Mutating a nanobody against Protein S100-A7-like 2

The target was Protein S100-A7-like 2, a member of the S100 family of small, helical proteins. Its binding site was a mostly helical surface where hydrophobic side chains lay among charged and polar ones.

Target sequence: MNIPLGEKVMLDIVAMFRQYSGDDGRMDMPGLVNLMKENFPNFLSGCEKSDMDYLSNALEKKDDNKDKKVNYSEFLSLLGDITIDHHKIMHGVAPCSGGSQ

Starting nanobody: QVQLVESGGGSAQPGGSLRLSCAVSGSGIKILIMGWFRQAPGKQRELVARIFSATGATNYADSVKGRFTISRDNGWNTVYLQSNSLKPEDSAVYYCNVNTLDLDTGKYGKYWGQGTQVTVSS

Co-folded model of the target and the binder:
């Protein structure tokens, strides 16, 4: 059976998350930084004084346990927020509305 | 157990080509990502190229784009790096890397080859 593109993309995204995650299936700040720089470098421009501040804020919003790590579900939520910020920036709409709070 | 065997390294002249191979063995595994990293003396290990299993999408380091091509042999669990237009700065130990899912245990794995030397004369 042919796997639709959207399903293939999601299968590769979970594999990507695991490449940057620890054995516990959780991703810490260094993992997130490397993941975003290597796979989503254009998503980091334009919102904060530094990529580290932007990613630190985004991770903090999703870190329910306050242990500085995210599971896959929390990572998807984080990536979704970052993606919406970038989509707005690409079209000249109110920059950084979701990432600075 | 997962085993990685790299081959195809060696010496080349500038402008030459080498084809690196990495054979992945192990029963009951799903390969999720296959790739090549390299490390020159005194430098950090860097990603050269990788391929994602589901989409077939590839990433390349900027320094090798247009010169190197990553591919895989379906059904043989082998990844290749066709390295064309070689330069002295491509000299490094090249490492095969794979990310896996064990189909029996559900555990994710990360595996590295032993490395193969590529030397491009200056």
């Amino acid at each position: 059976m042919n796997i639709p593109l959207g399903e293939k993309v999601m299968l590769d995204i979970v594999a990507m998350f695991r490449q940057y995650s620890g054995d516990d299936g959780r991703m810490d700040m260094p993992g997130l930084v490397n993941l975003m720089k290597e796979n989503f470098p254009n998503f980091l421009s334009g919102c904060e004084k530094s990529d580290m501040d932007y990613l630190s804020n985004a991770l903090e919003k999703k870190d329910d346990n306050k242990d500085k790590k995210v599971n896959y579900s929390e990572f998807l939520s984080l990536l979704g927020d970052i993606t919406i910020d970038h989509h707005k920036i690409m079209h000249g709409v109110a920059p950084c509305s979701g990432g600075s709070q | 157990q997962v085993q990685l065997v790299e081959s195809g390294g060696g010496s080349a002249q500038p402008g030459g080509s080498l084809r690196l191979s990495c054979a992945v063995s192990g029963s009951g595994i799903k390969i999720l990502i296959m790739g090549w990293f390299r490390q020159a003396p005194g430098k950090q290990r860097e990603l050269v190229a990788r391929i994602f299993s589901a989409t077939g999408a590839t990433n390349y380091a900027d320094s090798v784009k247009g010169r190197f091509t990553i591919s895989r042999d379906n059904g043989w669990n082998t990844v290749y790096l066709q390295s064309n237009s070689l330069k002295p700065e491509d000299s490094a130990v090249y490492y095969c890397n794979v990310n896996t899912l064990d189909l029996d245990t559900g555990k994710y794995g990360k595996y590295w080859g032993q490395g193969t030397q590529v030397t491009v004369s200056s």

Residues are numbered sequentially along each chain, without an antibody numbering scheme. All structures and outcomes described here were computed, and none was measured.

At the start, the nanobody's CDR1 loop rested on target A15 and Q19, CDR2 reached from target K8 and D12 across to Y20 and N39, and CDR3 covered target R18, Q19 and S21. Each candidate added nanobody mutations to the baseline, the best design so far, and was compared with it.

Candidate 1 combined F52I and N59Y in CDR2 with N97K in CDR3. F52 lay against target D12 and M16, while N59 and N97 only grazed target N39 and Q19, respectively. Under these mutations, predicted affinity fell sharply, and no reliable bound arrangement emerged. Isoleucine may have been a poor substitute for a flat ring beside the methionine, though either accompanying change could have been responsible.

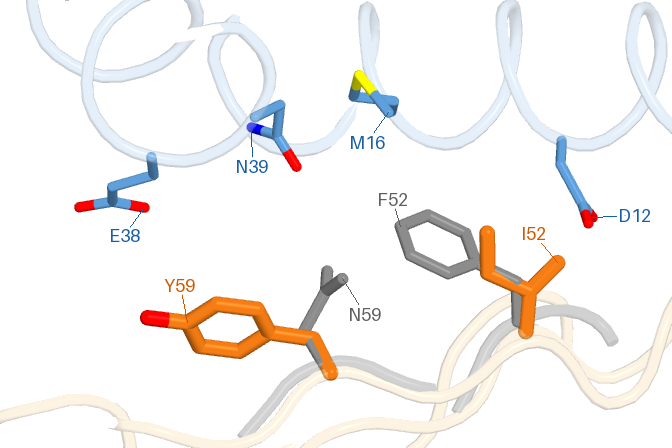
F52I and N59Y laid onto the baseline pose near target D12, M16, E38 and N39, with old side chains gray, new ones orange and target residues blue. Each close-up shows one of several predicted models, with close polar atoms joined by dashes; the discussion ignores those that don't recur across predictions.

Candidate 2 carried N99S and Y108K in CDR3, where N99 touched target Q19 and Y108 leaned on target R18. Once they were made, the modelled interaction was severely undermined. The nanobody could not be placed with confidence. An aromatic ring can lie favorably along an arginine, whereas lysine may have brought two positive charges together.

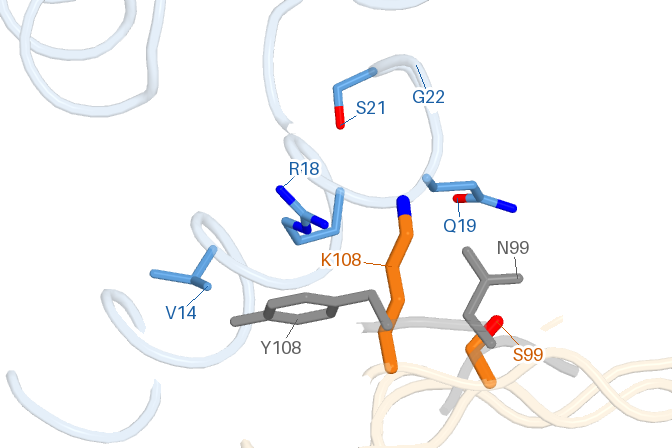
Y108K and N99S with target V14, R18, Q19 and S21.

Candidate 3 introduced A54H and A57F in CDR2. A54 touched target K8 and L11 and hydrogen-bonded through its backbone to target D12, while A57 had no consistent partner. There was reason to expect stronger binding, and both mutations entered the baseline. H54 kept the alanine's contacts and added packing and a side-chain hydrogen bond to target D12. F57 still made no lasting contact, so histidine seemed the likelier contributor, although neither was tested alone.

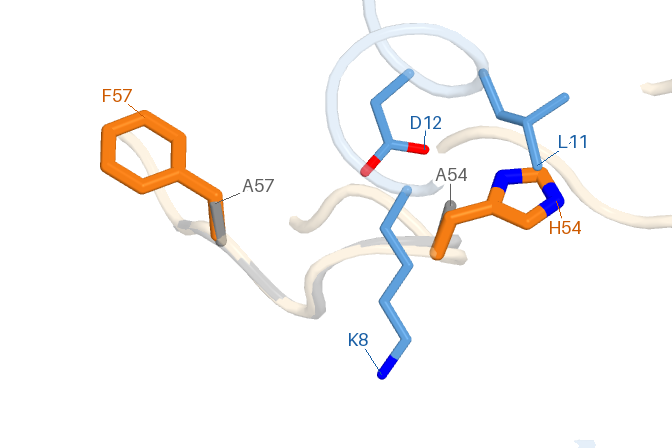
A54H and A57F with target K8, L11 and D12.

Candidate 4 paired R50S with H54F, both in CDR2. R50 hydrogen-bonded to target Q19, Y20 and N39, and H54 sat against target K8, L11 and D12. Under this pair, computed affinity dropped steeply, leaving no trustworthy model of the complex. Serine was probably too short to span the arginine's partners, and phenylalanine offered a ring without histidine's ability to hydrogen-bond to the aspartate.

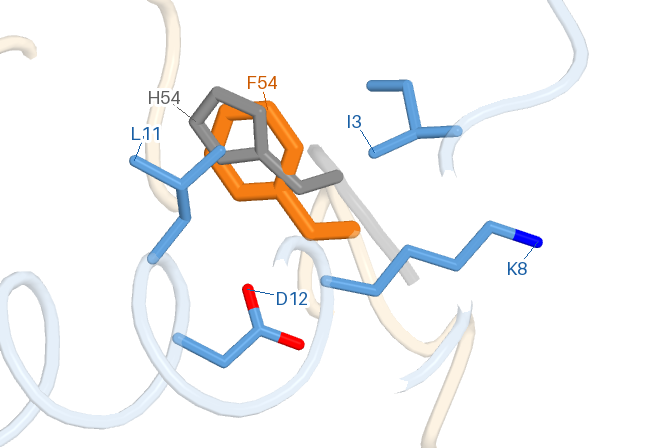
H54F with target I3, K8, L11 and D12.

Candidate 5 joined F52N to K110Y. F52 covered target D12 and M16, while K110, in CDR3, touched target Q19 and hydrogen-bonded to the backbone of target R18, Q19 and S21. Once both were replaced, the predicted interaction was greatly weakened and the binding position became uncertain. Lysine's charged tip suits the exposed carbonyls at the end of a helix, a role tyrosine was unlikely to fill. Asparagine also offered the methionine little hydrophobic surface.

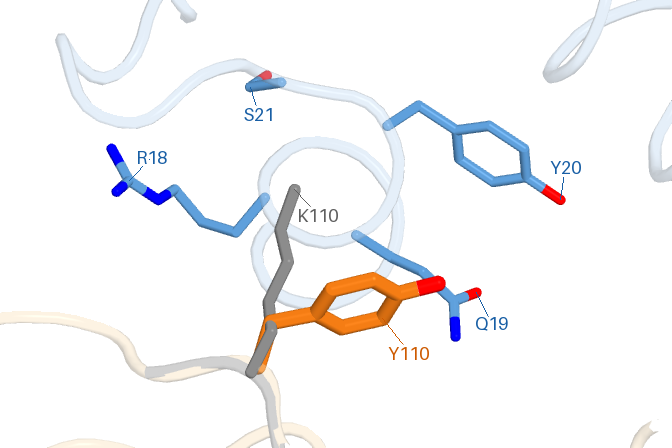
K110Y laid onto the baseline pose beside target R18, Q19, Y20 and S21.

Candidate 6 tried Y108W and K110S. In this baseline, Y108 touched target V14 as well as R18, and K110 held the target backbone nearby. There was reason to expect much weaker binding, with no dependable placement on the target. Tryptophan preserved aromatic character but may have been too bulky, and serine lacked the lysine's reach and charge.

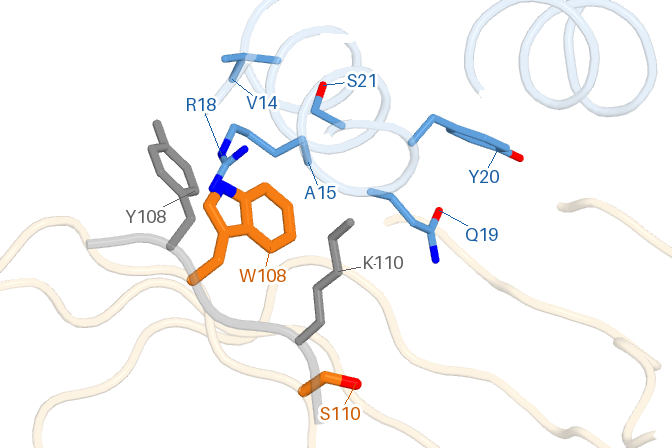
Y108W and K110S with target V14, A15, R18, Q19 and S21.

Candidate 7 combined F52Y, H54A and N99L. F52 contacted target D12 and M16, H54 engaged target K8, L11 and D12, and N99 touched target Q19. Under these mutations, predicted affinity hardly moved, and the baseline was kept. Y52 retained the ring contacts and hydrogen-bonded to target N39, while L99 spread over target A15, R18 and Q19. The nanobody's R50 traded its hydrogen bonds to target Q19 and N39 for a salt bridge with target E38. A54, however, kept only its contact with target K8 and its backbone bond to target D12, so gains and losses may have cancelled.

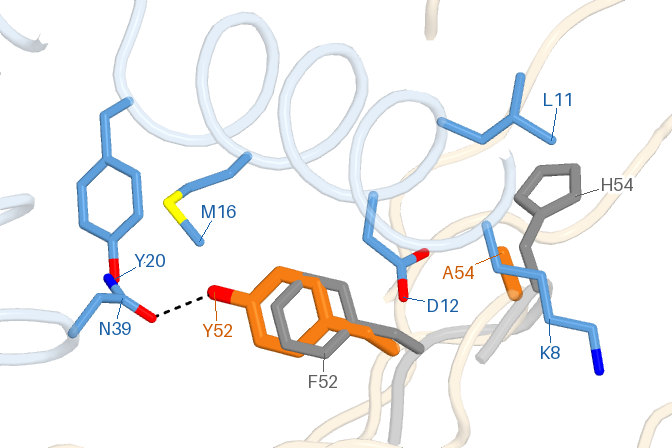
H54A and F52Y with target K8, L11, D12, M16 and N39.

Candidate 8 brought together T55S, N99H and Y108G. T55, in CDR2, nestled against target K8, V9 and D12, bonding to the aspartate through both backbone and side chain. N99 touched target Q19, and Y108 touched target V14 and R18. Once these changes were made, the computed interaction was badly undermined, with no clear binding arrangement. Serine kept the hydroxyl but gave up a methyl, and glycine removed an entire ring, so lost packing was a plausible cause.

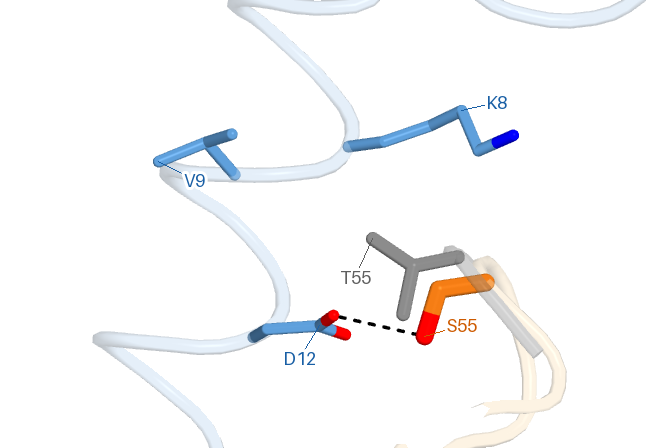
T55S with target K8, V9 and D12.

Candidate 9 carried H54G and Y108M, altering the residue beside target K8, L11 and D12 and the one beside target V14 and R18. There was reason to expect far weaker binding, and the complex could not be modelled reliably. Glycine could supply no side-chain contact and may have loosened CDR2, while flexible methionine may have been a poor stand-in for tyrosine's flat face.

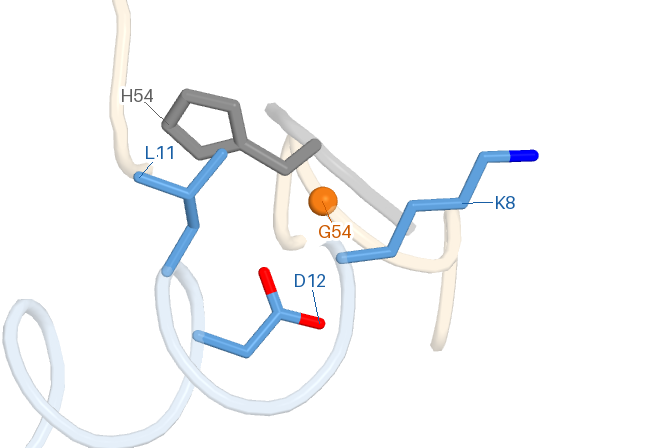
H54G with target K8, L11 and D12.

Candidate 10 combined R50S, F52Y and N97D. R50 bonded to target Q19, Y20 and N39, F52 lay on target D12 and M16, and N97 hydrogen-bonded to target Q19 in this baseline. Under these mutations, predicted affinity declined sharply, without a convincing bound structure. Since candidate 7 had accommodated Y52, suspicion fell on the missing arginine or the new negative charge at position 97.

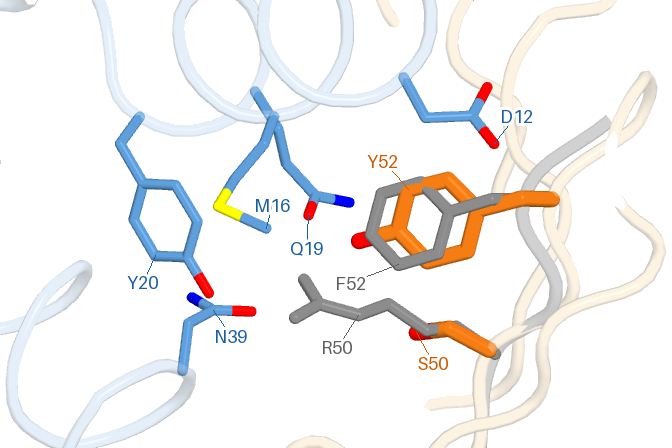
F52Y and R50S laid onto the baseline pose near target D12, M16, Q19, Y20 and N39.

Candidate 11 paired R50N with F52G, changing the nanobody's links to target Q19, Y20 and N39 and to target D12 and M16. Once both were made, the modelled interaction was heavily weakened, and the nanobody found no well-defined position. Asparagine could still form hydrogen bonds but had less reach and no charge, and glycine probably left a hollow over the methionine.

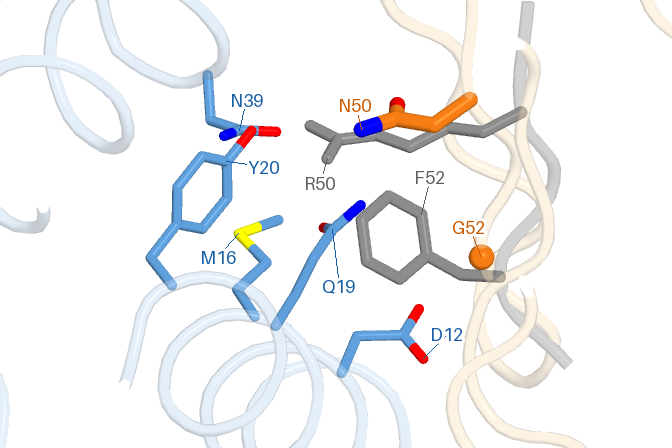
R50N and F52G with target D12, M16, Q19, Y20 and N39.

Candidate 12 introduced F52Y, N59I and N99L. F52 rested on target D12 and M16, N59 only brushed target N39, and N99 touched target Q19. There was reason to expect stronger binding, and all three mutations joined the baseline. Y52 added a hydrogen bond to target N39, I59 settled against target E38, and L99 covered target A15 and Q19. R50 again exchanged its bonds to target Q19 and N39 for the E38 salt bridge, while still touching Q19. Compared with candidate 7, this design kept H54 and added I59, and either or both could have explained the difference.

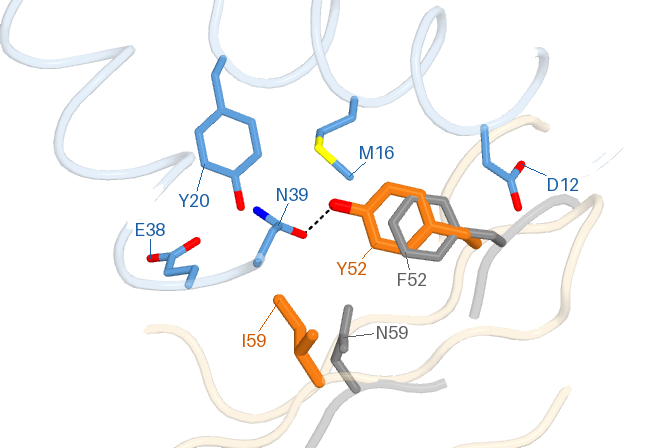
F52Y and N59I with target D12, M16, Y20, E38 and N39.

Candidate 13 combined S53G, F57W and K110Y. In CDR2, S53 and F57 made only glancing contact with target D12 and N39, respectively, whereas K110 bonded to the backbone of target R18, Q19 and S21. Under these mutations, computed affinity plunged, and no credible placement remained. Every replacement of K110 had now accompanied a large predicted loss, which suggested that its backbone bonds mattered, though it was never changed alone.

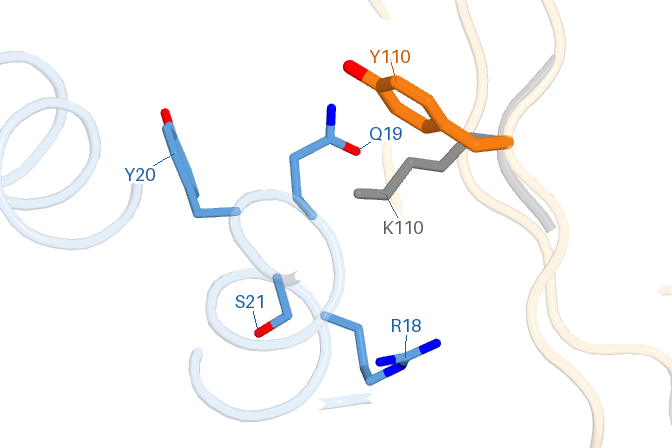
K110Y laid onto the baseline pose with target R18, Q19, Y20 and S21.

Candidate 14 carried Y52S and N97F. Y52 lay on target D12 and M16 and bonded to target N39, while N97 scarcely reached target Q19. Once these were made, the predicted interaction was greatly undermined. S52 touched only target D12, and F97 pressed against target Q19. R50 returned to its earlier hydrogen bonds and lost the salt bridge, I59 left target E38, and L99 left target Q19. Removing one ring and inserting another elsewhere seemed to have disturbed the surrounding interface.

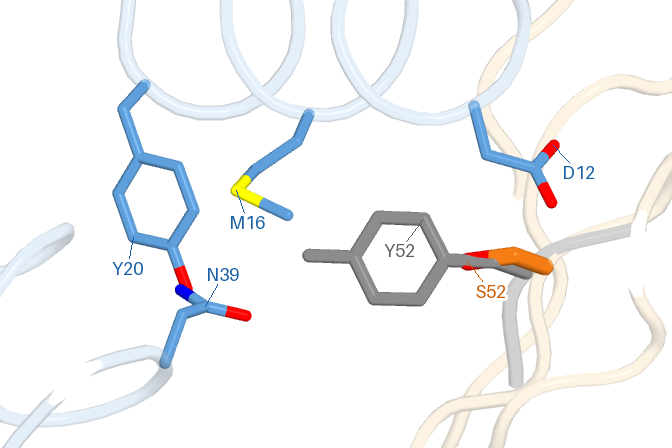
Y52S with target D12, M16, Y20 and N39.

Candidate 15 made the substitutions R50K and T55L. R50 touched target Q19, bonded to target Y20 and formed the salt bridge with target E38, while T55 sat against target K8, V9 and D12. There was reason to expect weaker binding. K50 hydrogen-bonded to target Q19 and Y20 but missed E38, as did I59. L55 kept the packing and backbone bond but had no hydroxyl for target D12. Preserving charge at one position and packing at the other was apparently not enough.

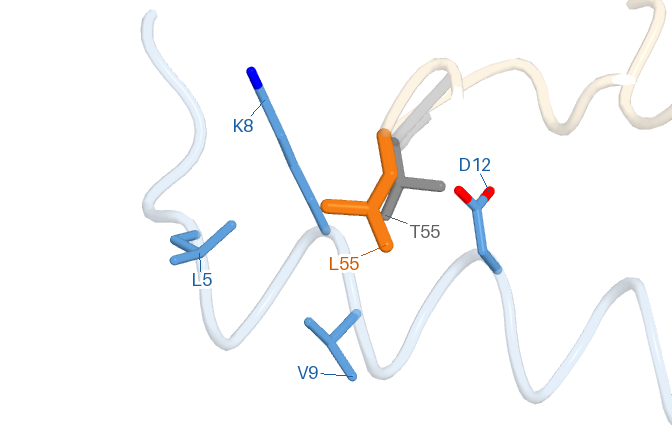
T55L with target L5, K8, V9 and D12.

Candidate 16 paired I33T in CDR1 with I59H. I33 lay against target A15 and Q19, and I59 against target E38. Under this pair, predicted affinity moved downward. T33 replaced its packing with a hydrogen bond to target Q19, and H59 stayed on target E38 while bonding to its backbone. The new bonds probably did not repay the lost hydrophobic contact and the cost of taking polar groups out of water.

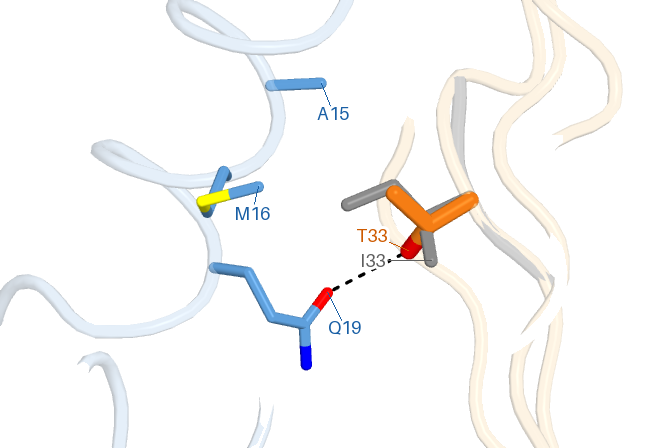
I33T with target A15, M16 and Q19.

The best design overall was candidate 12, carrying F52Y, A54H, A57F, N59I and N99L. It was predicted to bind far better than the starting nanobody, although its modelled interface was only moderately certain.

Final nanobody: QVQLVESGGGSAQPGGSLRLSCAVSGSGIKILIMGWFRQAPGKQRELVARIYSHTGFTIYADSVKGRFTISRDNGWNTVYLQSNSLKPEDSAVYYCNVLTLDLDTGKYGKYWGQGTQVTVSS

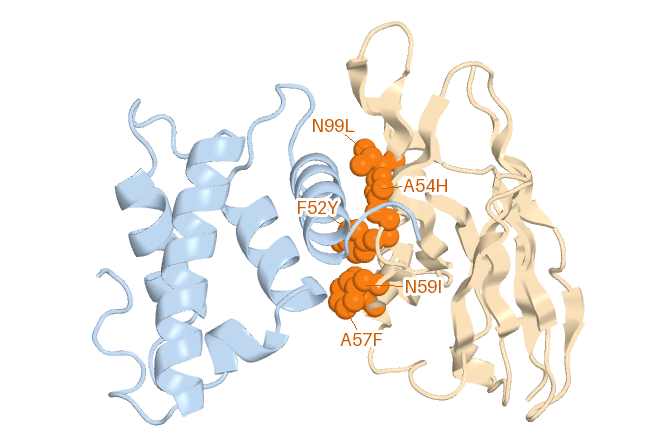
The final complex, with the target pale blue, the nanobody pale orange and side chains that differ from the start as orange spheres.

Because mutations always came in groups, the preferences at single positions remained inferences. Around target D12, the predictions favored side chains that could both pack and hydrogen-bond, as nanobody H54 and T55 did. They favored an aromatic ring at position 52 over target M16, with tyrosine also reaching target N39, and arginine at position 50 to link target Y20 and E38. Nanobody I59 and framework L47 lay against that same glutamate.

Over target A15 and Q19, the favored surface was hydrophobic, supplied by nanobody L32, I33 and L99. Further along, the predictions favored keeping Y108 against target R18 and K110 on the target backbone at the helix end. They argued against shortening R50, removing the rings at 52 or 108, replacing K110, placing charge or bulk at 97, and giving up hydrophobic packing merely to add a hydrogen bond.